The target was the tellurite resistance protein TerB from Paracoccaceae, possibly a single domain of it, and the binder was a 125-residue nanobody (VHH).

Target sequence: MSAVRGAEAVAKITTLPLHEALVIGALRARCDGAAAHGTFVDELAGLMGPATAERIEAALDGFFDLVLRHGRRPVLRHSASCACVGADEAVLAHLVSIATGGDSEDAMLMACLLVRADMAPAVVSQARLLGLELQRGTPDHPHPPAVQGRAVTLH

Starting nanobody: EVQLVESGGGLVQPGGSLRLSCAASGVTFRPIAMGWFRQAPGKGREFVATHIKFFRIDRTNYADSVKGRFTISRDNAGNSVYLQMNSLRAEDTAVYYCLFSRNWEVEPGSRYDYWGQGTQVTVSS

Predicted structure:
Amino acid sequence: MSAVRGAEAVAKITTLPLHEALVIGALRARCDGAAAHGTFVDELAGLMGPATAERIEAALDGFFDLVLRHGRRPVLRHSASCACVGADEAVLAHLVSIATGGDSEDAMLMACLLVRADMAPAVVSQARLLGLELQRGTPDHPHPPAVQGRAVTLH
Amino acid sequence: EVQLVESGGGLVQPGGSLRLSCAASGVTFRPIAMGWFRQAPGKGREFVATHIKFFRIDRTNYADSVKGRFTISRDNAGNSVYLQMNSLRAEDTAVYYCLFSRNWEVEPGSRYDYWGQGTQVTVSS
């Protein structure tokens, strides 16, 4: 019996960084249709203001237009109300994180796993734009775990 | 400026009930999380309950010590949060703080969180 690995639950949505959860919520809303998409954008505007939500909406459209049209296979998603995160959803959201704050080579490699190789540069560019707009619209990250380095005494 | 004001605290006998309210003013955003923490004398702040709502996510979470006795709710406008406390015990004695957050995770000291000044709950025979 083969497993549907793209739909396999890999996390709870509320354990992800907020910007990754927003990418997943946007995917689910887009796939549910124009009314659900409109509701999601209205809620973004409530969270971060209408001007910021408009820029994020445009970036989401650009990103999903490329990824869903040029994907190597259909992206499996969970329902919009599901607390669980599917493997495909997690990979898409993580690509946005890597493209925004990580090594561009790592982002390119990840994009090549998701879409045709000739589309990977465009996907990374759109993922980076989306991630930067999400950073502008979301609160600061939770404090990172303390990494105790060697203290330097200034006296 | 955002200001949260708790009310409904007081002195109550074991087994009694209280309902805490928290009203927000100056809020220009719709919070993702609303909740309650408490702090007993000489202890750190302890999680009590949260209500998380965004898009199609609508979930409540409770500390194990209060499950079945406490109920969190929020009004339709989203500017007030409530804590119904039933079957109160001496160990529930604490200052109760409400919070609003623009994030899923609610941690004391986070910059995304807005905290009330606290309301005293004392459970004593």

The site centered on a largely hydrophobic helical surface of the target that included Ile13, Leu18, Leu22, Phe40 and Leu47. It was bordered by Glu43 and by loops at residues 80–83 and 139–142. Numbering is sequential along each chain and follows no antibody scheme. All structures and binding outcomes were computed, not measured. Each variant was compared with its parent, the best design up to that point.

## Variant 1: F29Y + R111Q

In the starting nanobody, Phe29 of CDR1 grazed target Gly46 and Leu47, and Arg111 of CDR3 lay at the edge of target Asp140. The variant was expected to be a stronger binder and became the parent. In a shifted pose, Tyr29 rested against target Leu47, Met48 and Gly49, and Gln111 against Pro142, although binder Tyr112 lost its hydrogen bond to the target. Closer packing at either mutated position may have helped, but the effects were not separated.

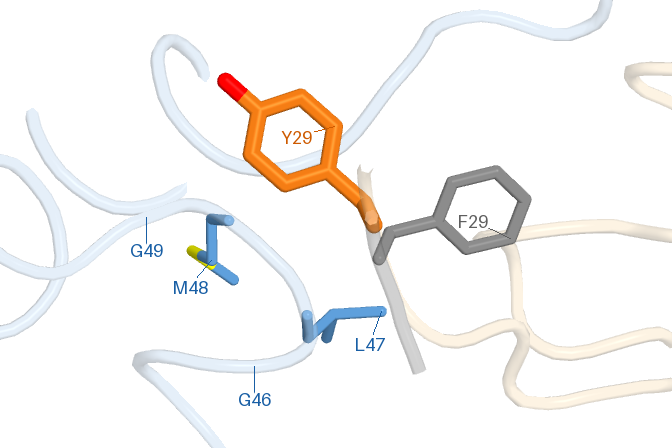
F29Y beside target Gly46, Leu47, Met48 and Gly49, with the old side chain gray, the new one orange and target residues blue. These views use one predicted model apiece and draw its polar contacts as dashes; the description keeps to bonds found in a majority of the models.

## Variant 2: I57R + Q111I

Binder Ile57, in CDR2, contacted target Ile13, while Gln111 contacted target Pro142. A far weaker binder was expected, and the parent was kept. No reliable complex emerged. A charged arginine may have been a poor partner for Ile13, though the change at position 111 could also have been responsible.

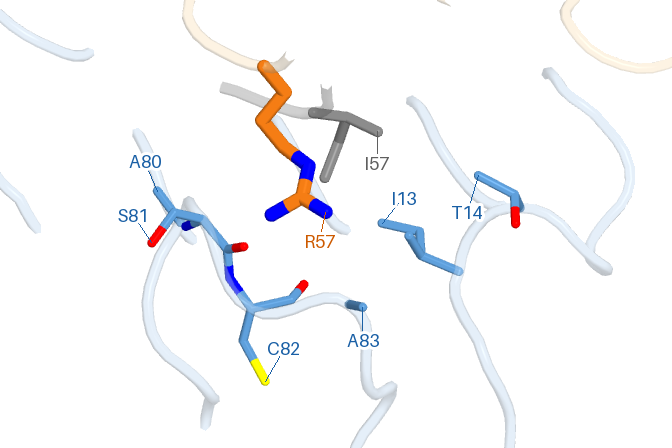
I57R laid onto the parent's pose, near target Ile13, Thr14 and Ala80 to Ala83.

## Variant 3: W104T

Trp104 of CDR3 lay against target Thr14, Leu18 and Ala21. With threonine there, the nanobody was expected to be a much weaker binder, and the mutation was dropped. The variant could not be placed with confidence, probably because threonine was too small to cover the surface occupied by the indole ring.

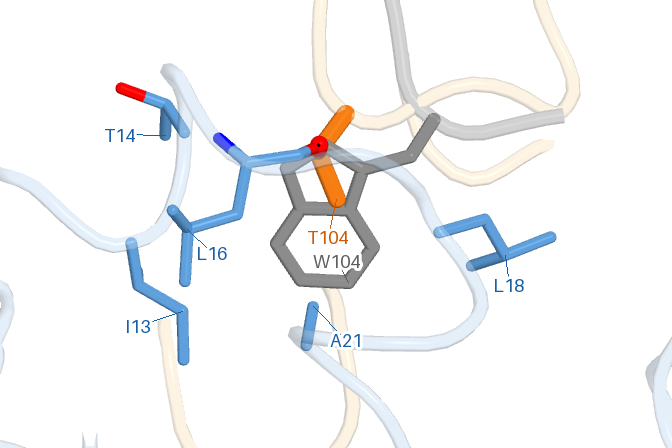
W104T with target Ile13, Thr14, Leu16, Leu18 and Ala21.

## Variant 4: Y29E + F55L

Binder Tyr29 touched target Leu47 to Gly49. Phe55, in CDR2, touched target Ala29, Ala36, Thr39 and Phe40, and its backbone hydrogen-bonded to Glu43. This pair was expected to give a weaker binder and was not retained.

The pose moved, leaving Glu29 only glancing contacts. Leu55 kept Phe40 and the hydrogen bond but otherwise turned to target Ala21 and Leu22, and a salt bridge between binder Arg56 and target Asp32 disappeared. Removing either aromatic ring could have loosened the packing.

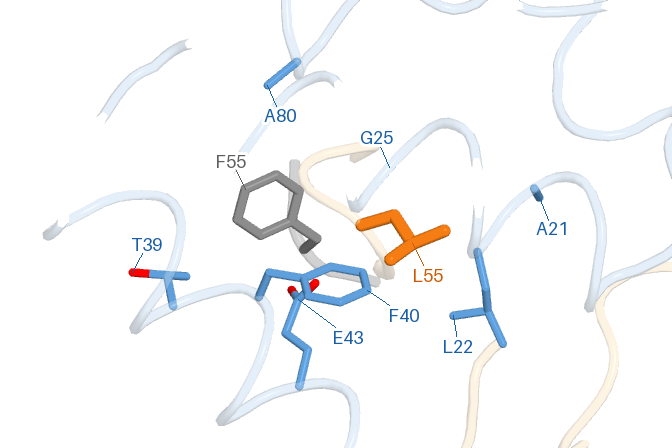
F55L among target Ala21, Leu22, Thr39, Phe40 and Glu43.

## Variant 5: R30S

Arg30 of CDR1 formed a main-chain hydrogen bond with the backbone of target Gly46. The serine variant was expected to be a far stronger binder, and it replaced the parent.

Ser30 preserved that bond and added one from its hydroxyl to the same glycine's backbone. The pose also shifted: binder Phe54 left target Phe40, Glu43 and Leu44 for Leu18 and Ala21, while binder Phe55 gained contact with Glu43. A short polar side chain probably suited the exposed backbone at Gly46 and may have let CDR2 settle differently.

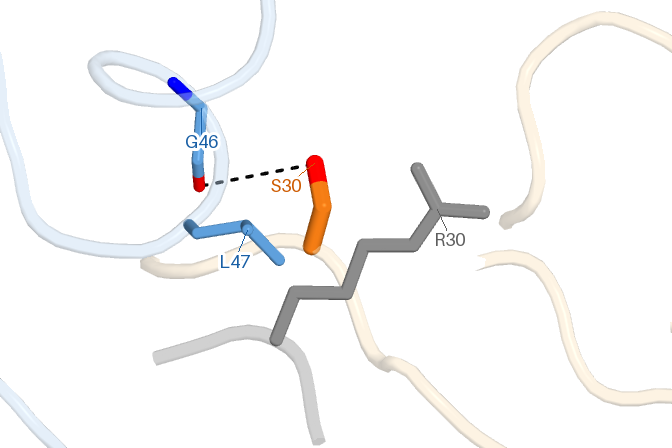
R30S next to target Gly46 and Leu47.

## Variant 6: Y29V

Binder Tyr29 spanned target Leu47, Met48 and Gly49. Substituting valine was expected to produce a much weaker binder, so tyrosine stayed. Val29 still met Leu47 and Met48 but no longer reached Gly49. The broad ring may have covered this patch better, although so small a change in contacts did not account for the size of the effect.

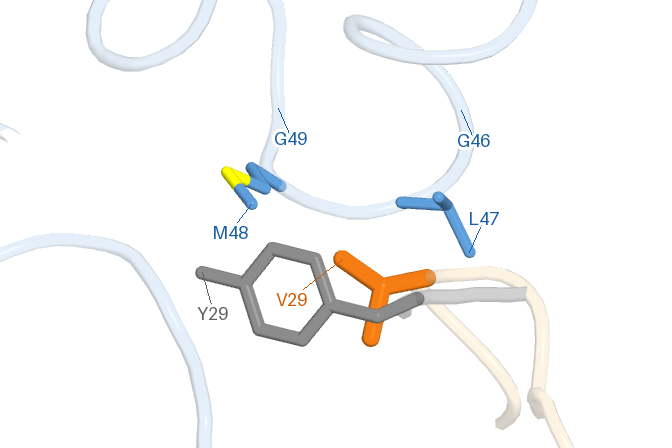
Y29V against target Gly46 to Gly49.

## Variant 7: F55Y + R102Y

Binder Phe55 now sat among target Leu22, Phe40, Glu43, Leu44 and Leu47. Arg102 of CDR3 hydrogen-bonded to the backbone of target Leu47 and touched Pro139. The variant was expected to be a far weaker binder and was set aside. Its position on the target was unresolved. Plausible causes were a hydroxyl forced into mostly nonpolar surroundings at position 55, loss of the arginine's hydrogen bond, or both.

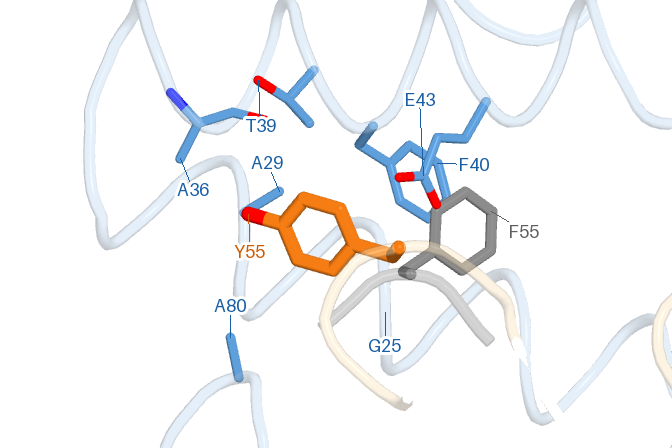
F55Y with target Ala29, Ala36, Thr39, Phe40 and Glu43.

## Variant 8: W104T

In the current parent, binder Trp104 contacted target Ile13, Thr14, Leu18 and Ala21 and hydrogen-bonded to the backbones of Thr14 and Leu16. Its main chain also paired with that of Leu154 in the target's C-terminal tail. Threonine was again expected to make a much weaker binder, and the parent stood. No dependable pose was found, consistent with a need for the indole's large surface and its hydrogen-bonding NH.

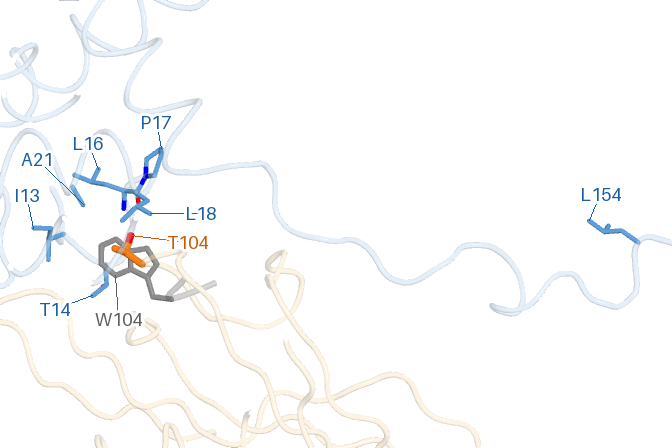
W104T near target Ile13, Thr14, Leu16, Leu18, Ala21 and Leu154.

## Variant 9: Y29D + I52P

Binder Tyr29 covered target Leu47 to Gly49, and Ile52 of CDR2 met target Leu154 and His155. The expectation was a far weaker binder, and neither mutation was kept. The complex could not be modelled reliably. Aspartate would have put a charge against a nonpolar patch, and proline could have distorted the start of CDR2, but their contributions could not be distinguished.

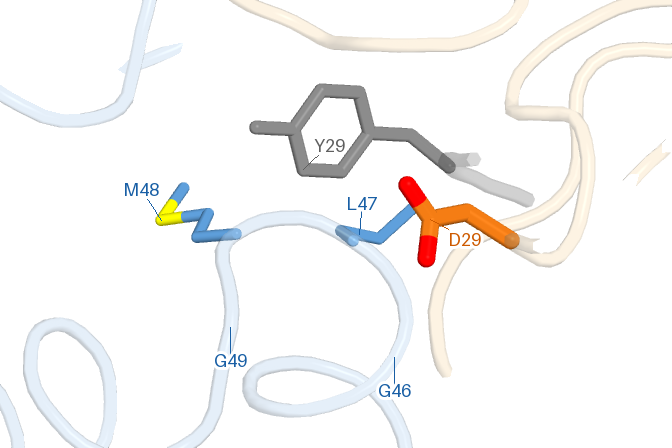
Y29D beside target Gly46 to Gly49.

## Variant 10: F54L

Phe54 of CDR2 lay on target Leu18, Ala21 and Leu22. The leucine variant was expected to be a much weaker binder and was discarded. It had no convincing placement on the target. Because leucine is also hydrophobic, the result suggested that the ring's size or flat shape mattered.

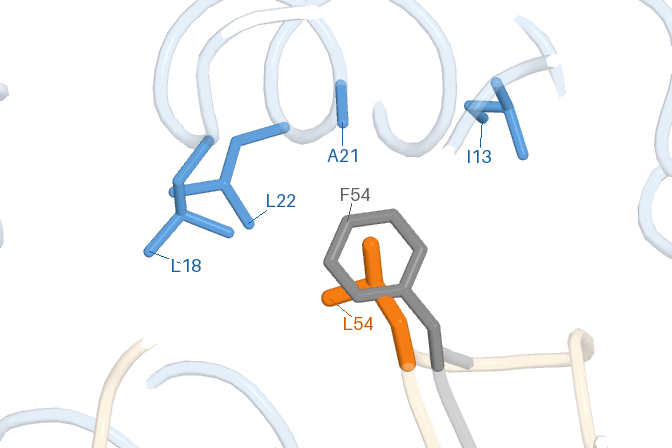
F54L with target Ile13, Leu18, Ala21 and Leu22.

## Variant 11: N103Y

Asn103 of CDR3 touched target Leu18 and His141 and hydrogen-bonded to the backbone of Pro139. Tyrosine was expected to yield a far weaker binder, leaving the parent unchanged. No trustworthy complex was obtained. The larger residue may have crowded the space between the target's helix and loop while removing the amide's hydrogen bond.

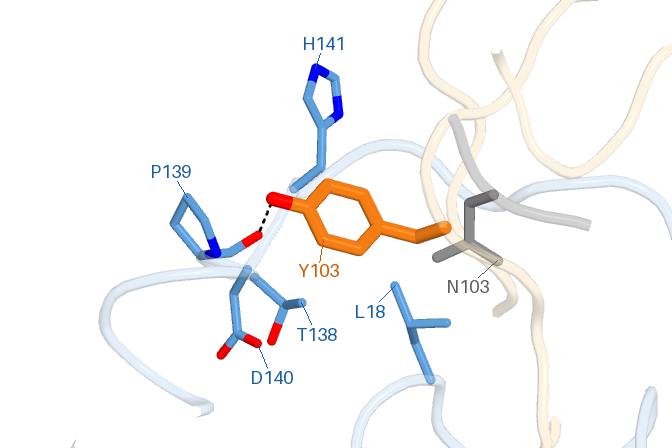
N103Y between target Leu18 and Thr138 to His141.

## Variant 12: S110T

Ser110 of CDR3 only brushed target His141. The variant was expected to be a much weaker binder and was not carried forward. Thr110 remained just as peripheral. Elsewhere, binder Ile52 gained target Thr14, but binder Phe55 lost target Leu44 and Leu47, and binder Val106 lost its main-chain bond to target Val152. The added methyl group may have altered the loop's shape, since the local contacts offered no explanation.

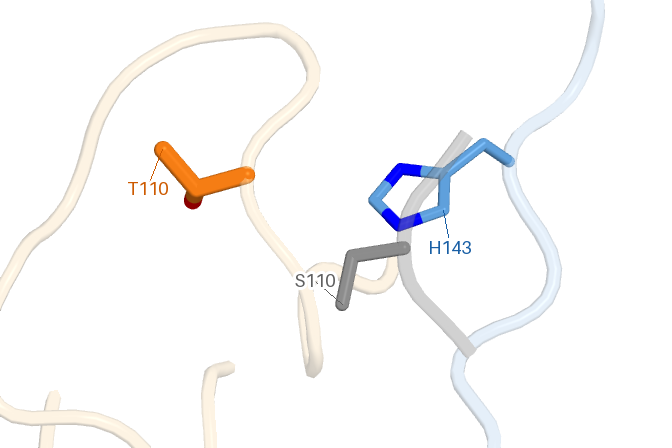
S110T near target His143, with the parent laid onto the variant's pose.

## Variant 13: E105V

Glu105 of CDR3 hydrogen-bonded to target His141 through its backbone. With valine, the nanobody was expected to be a stronger binder, and this variant became the parent. Val105 made a packing contact with His141 in place of the bond. A compact nonpolar side chain may have fitted the histidine ring better than a carboxylate. Valine also favors an extended backbone, which could have helped binder residues 104 and 106 pair with the target's tail.

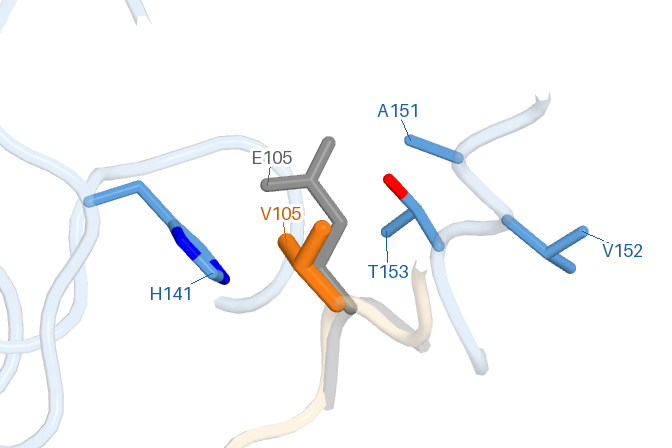
E105V with target His141, Ala151, Val152 and Thr153.

## Variant 14: F54I + W104F

Binder Phe54 and Trp104 both touched target Ile13, Leu18 and Ala21. Phe54 also reached Leu22, while Trp104 hydrogen-bonded to the backbones of Thr14, Leu16 and Leu154. Together, the mutations were expected to give a far weaker binder, and both were dropped. The binding mode was uncertain. Each reduced the side-chain bulk over a shared patch, and phenylalanine lacks the indole NH, so either could have contributed.

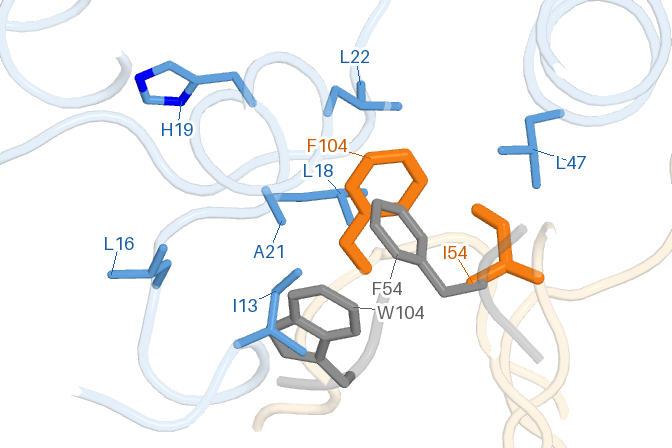
F54I + W104F laid onto the parent's pose, near target Ile13, Leu16, Leu18, Ala21 and Leu22.

## Variant 15: F54V

Binder Phe54 bridged target Ile13, Leu18, Ala21 and Leu22. A much weaker binder was expected with valine, so phenylalanine remained. The variant found no well-defined position. As with leucine and isoleucine, a smaller aliphatic group seemed unable to stand in for the ring.

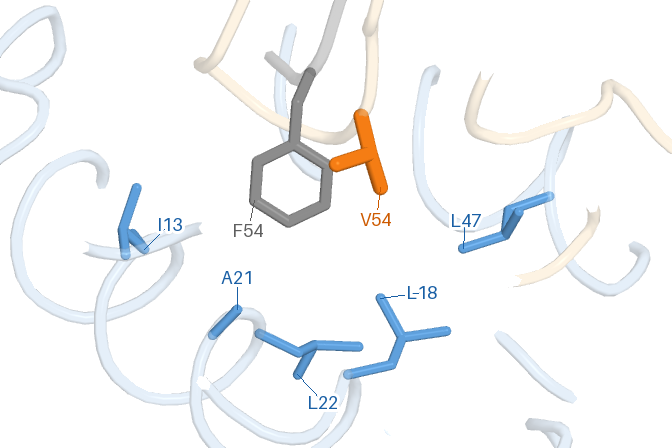
F54V with target Ile13, Leu18, Ala21, Leu22 and Leu47.

## Variant 16: Y29K + F55L

Binder Tyr29 contacted target Leu47 and Met48, and Phe55 contacted target Leu22, Phe40, Glu43, Leu44 and Leu47. This combination was expected to be a far weaker binder and was not adopted.

Lys29 kept the same partners. Leu55 gained target Ala21 and a backbone hydrogen bond to Glu43 but lost Leu44 and Leu47. Binder Phe54 moved toward target Glu43 and Leu47, and binder Ile57 left target Ser81 and Cys82. Poorer filling by leucine may have rearranged CDR2, but a cost from lysine could not be excluded.

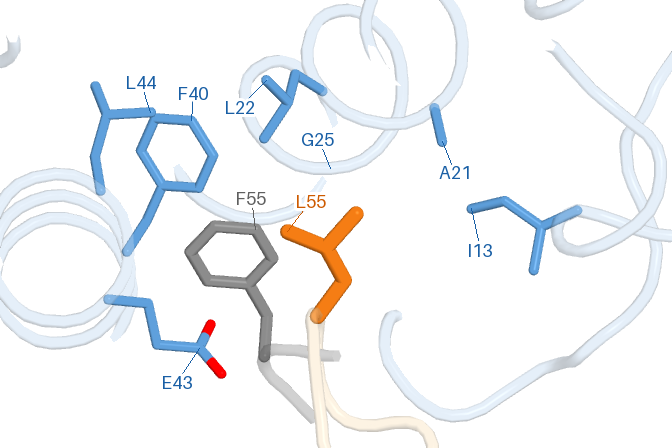
F55L among target Ala21, Leu22, Phe40, Glu43 and Leu44.

## Variant 17: S30W

Binder Ser30 hydrogen-bonded to the backbone of target Gly46 through both its main chain and its hydroxyl. The tryptophan variant was expected to be a much weaker binder, and serine was retained. Trp30 kept the main-chain bond and touched target Leu47, but the side-chain bond was gone. Binder Ile57 also lost target Cys82, and binder Glu107 no longer rested against target His141. Together with the arginine result, this suggested a preference for a small hydrogen-bond donor.

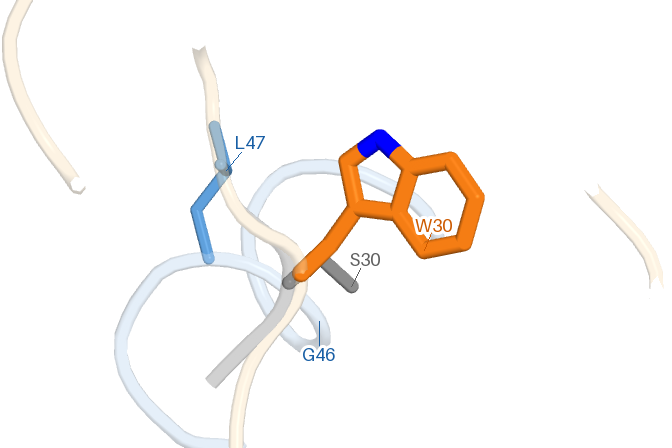
S30W next to target Gly46 and Leu47.

## Variant 18: F55D + R59P

Binder Phe55 occupied the patch formed by target Leu22, Phe40, Glu43, Leu44 and Leu47. Arg59 of CDR2 touched target Ala83 and lay near the like-charged Lys12. The variant was expected to be a far weaker binder and was discarded. No credible complex was predicted. Any relief of repulsion from Lys12 was presumably outweighed by an aspartate among nonpolar residues and beside Glu43, by proline's backbone constraint, or by both.

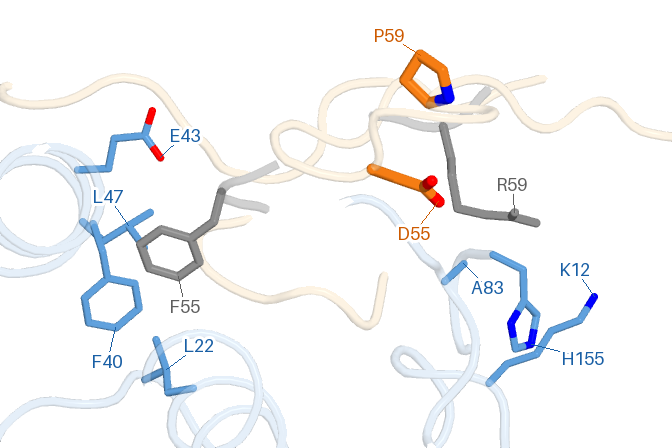
F55D + R59P laid onto the parent's pose, near target Lys12, Leu22, Phe40, Glu43, Leu47 and Ala83.

## Final design and preferences of the site

The best design was variant 13, carrying F29Y + R30S + E105V + R111Q. It was expected to be a far stronger binder than the starting nanobody, and its interface was predicted with confidence.

Final nanobody: EVQLVESGGGLVQPGGSLRLSCAASGVTYSPIAMGWFRQAPGKGREFVATHIKFFRIDRTNYADSVKGRFTISRDNAGNSVYLQMNSLRAEDTAVYYCLFSRNWVVEPGSQYDYWGQGTQVTVSS

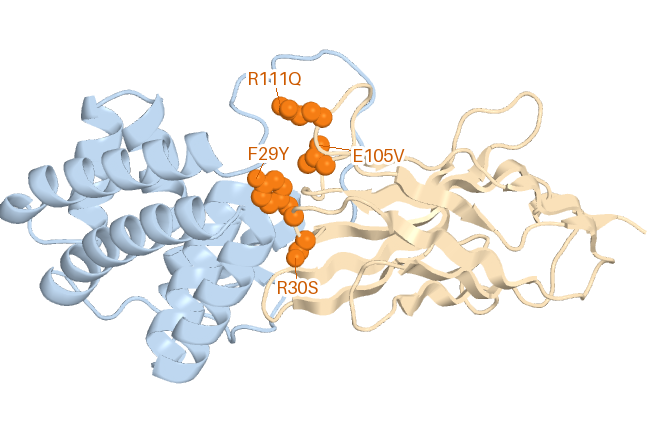
The final complex, with the target pale blue, the binder pale orange and side chains that differ from the start as orange spheres.

The predictions favored large aromatic residues over the target's hydrophobic helices: binder Phe54 and Trp104 on the surface around Ile13, Leu18 and Ala21, and Phe55 among Leu22, Phe40, Leu44 and Leu47. The evidence was most direct at positions 54 and 104, because Phe55 was only changed alongside other residues.

At the margins, they favored binder Tyr29 over target Leu47 and Met48, a small hydroxyl at binder position 30 for the Gly46 backbone, Asn103 for the Pro139 backbone, and a compact nonpolar Val105 against His141. The final model also included a salt bridge from binder Lys53 to target Glu43, and contacts from binder Phe37, Phe47, Ile52 and Val106 to target Leu154, though their individual importance was not established.

The predictions disfavored shrinking the central aromatic residues and adding bulk at binder positions 30, 103 or even the peripheral 110. Variants with a charge at binder positions 29, 55 or 57, or proline in CDR2, also fared poorly, although each carried a second mutation.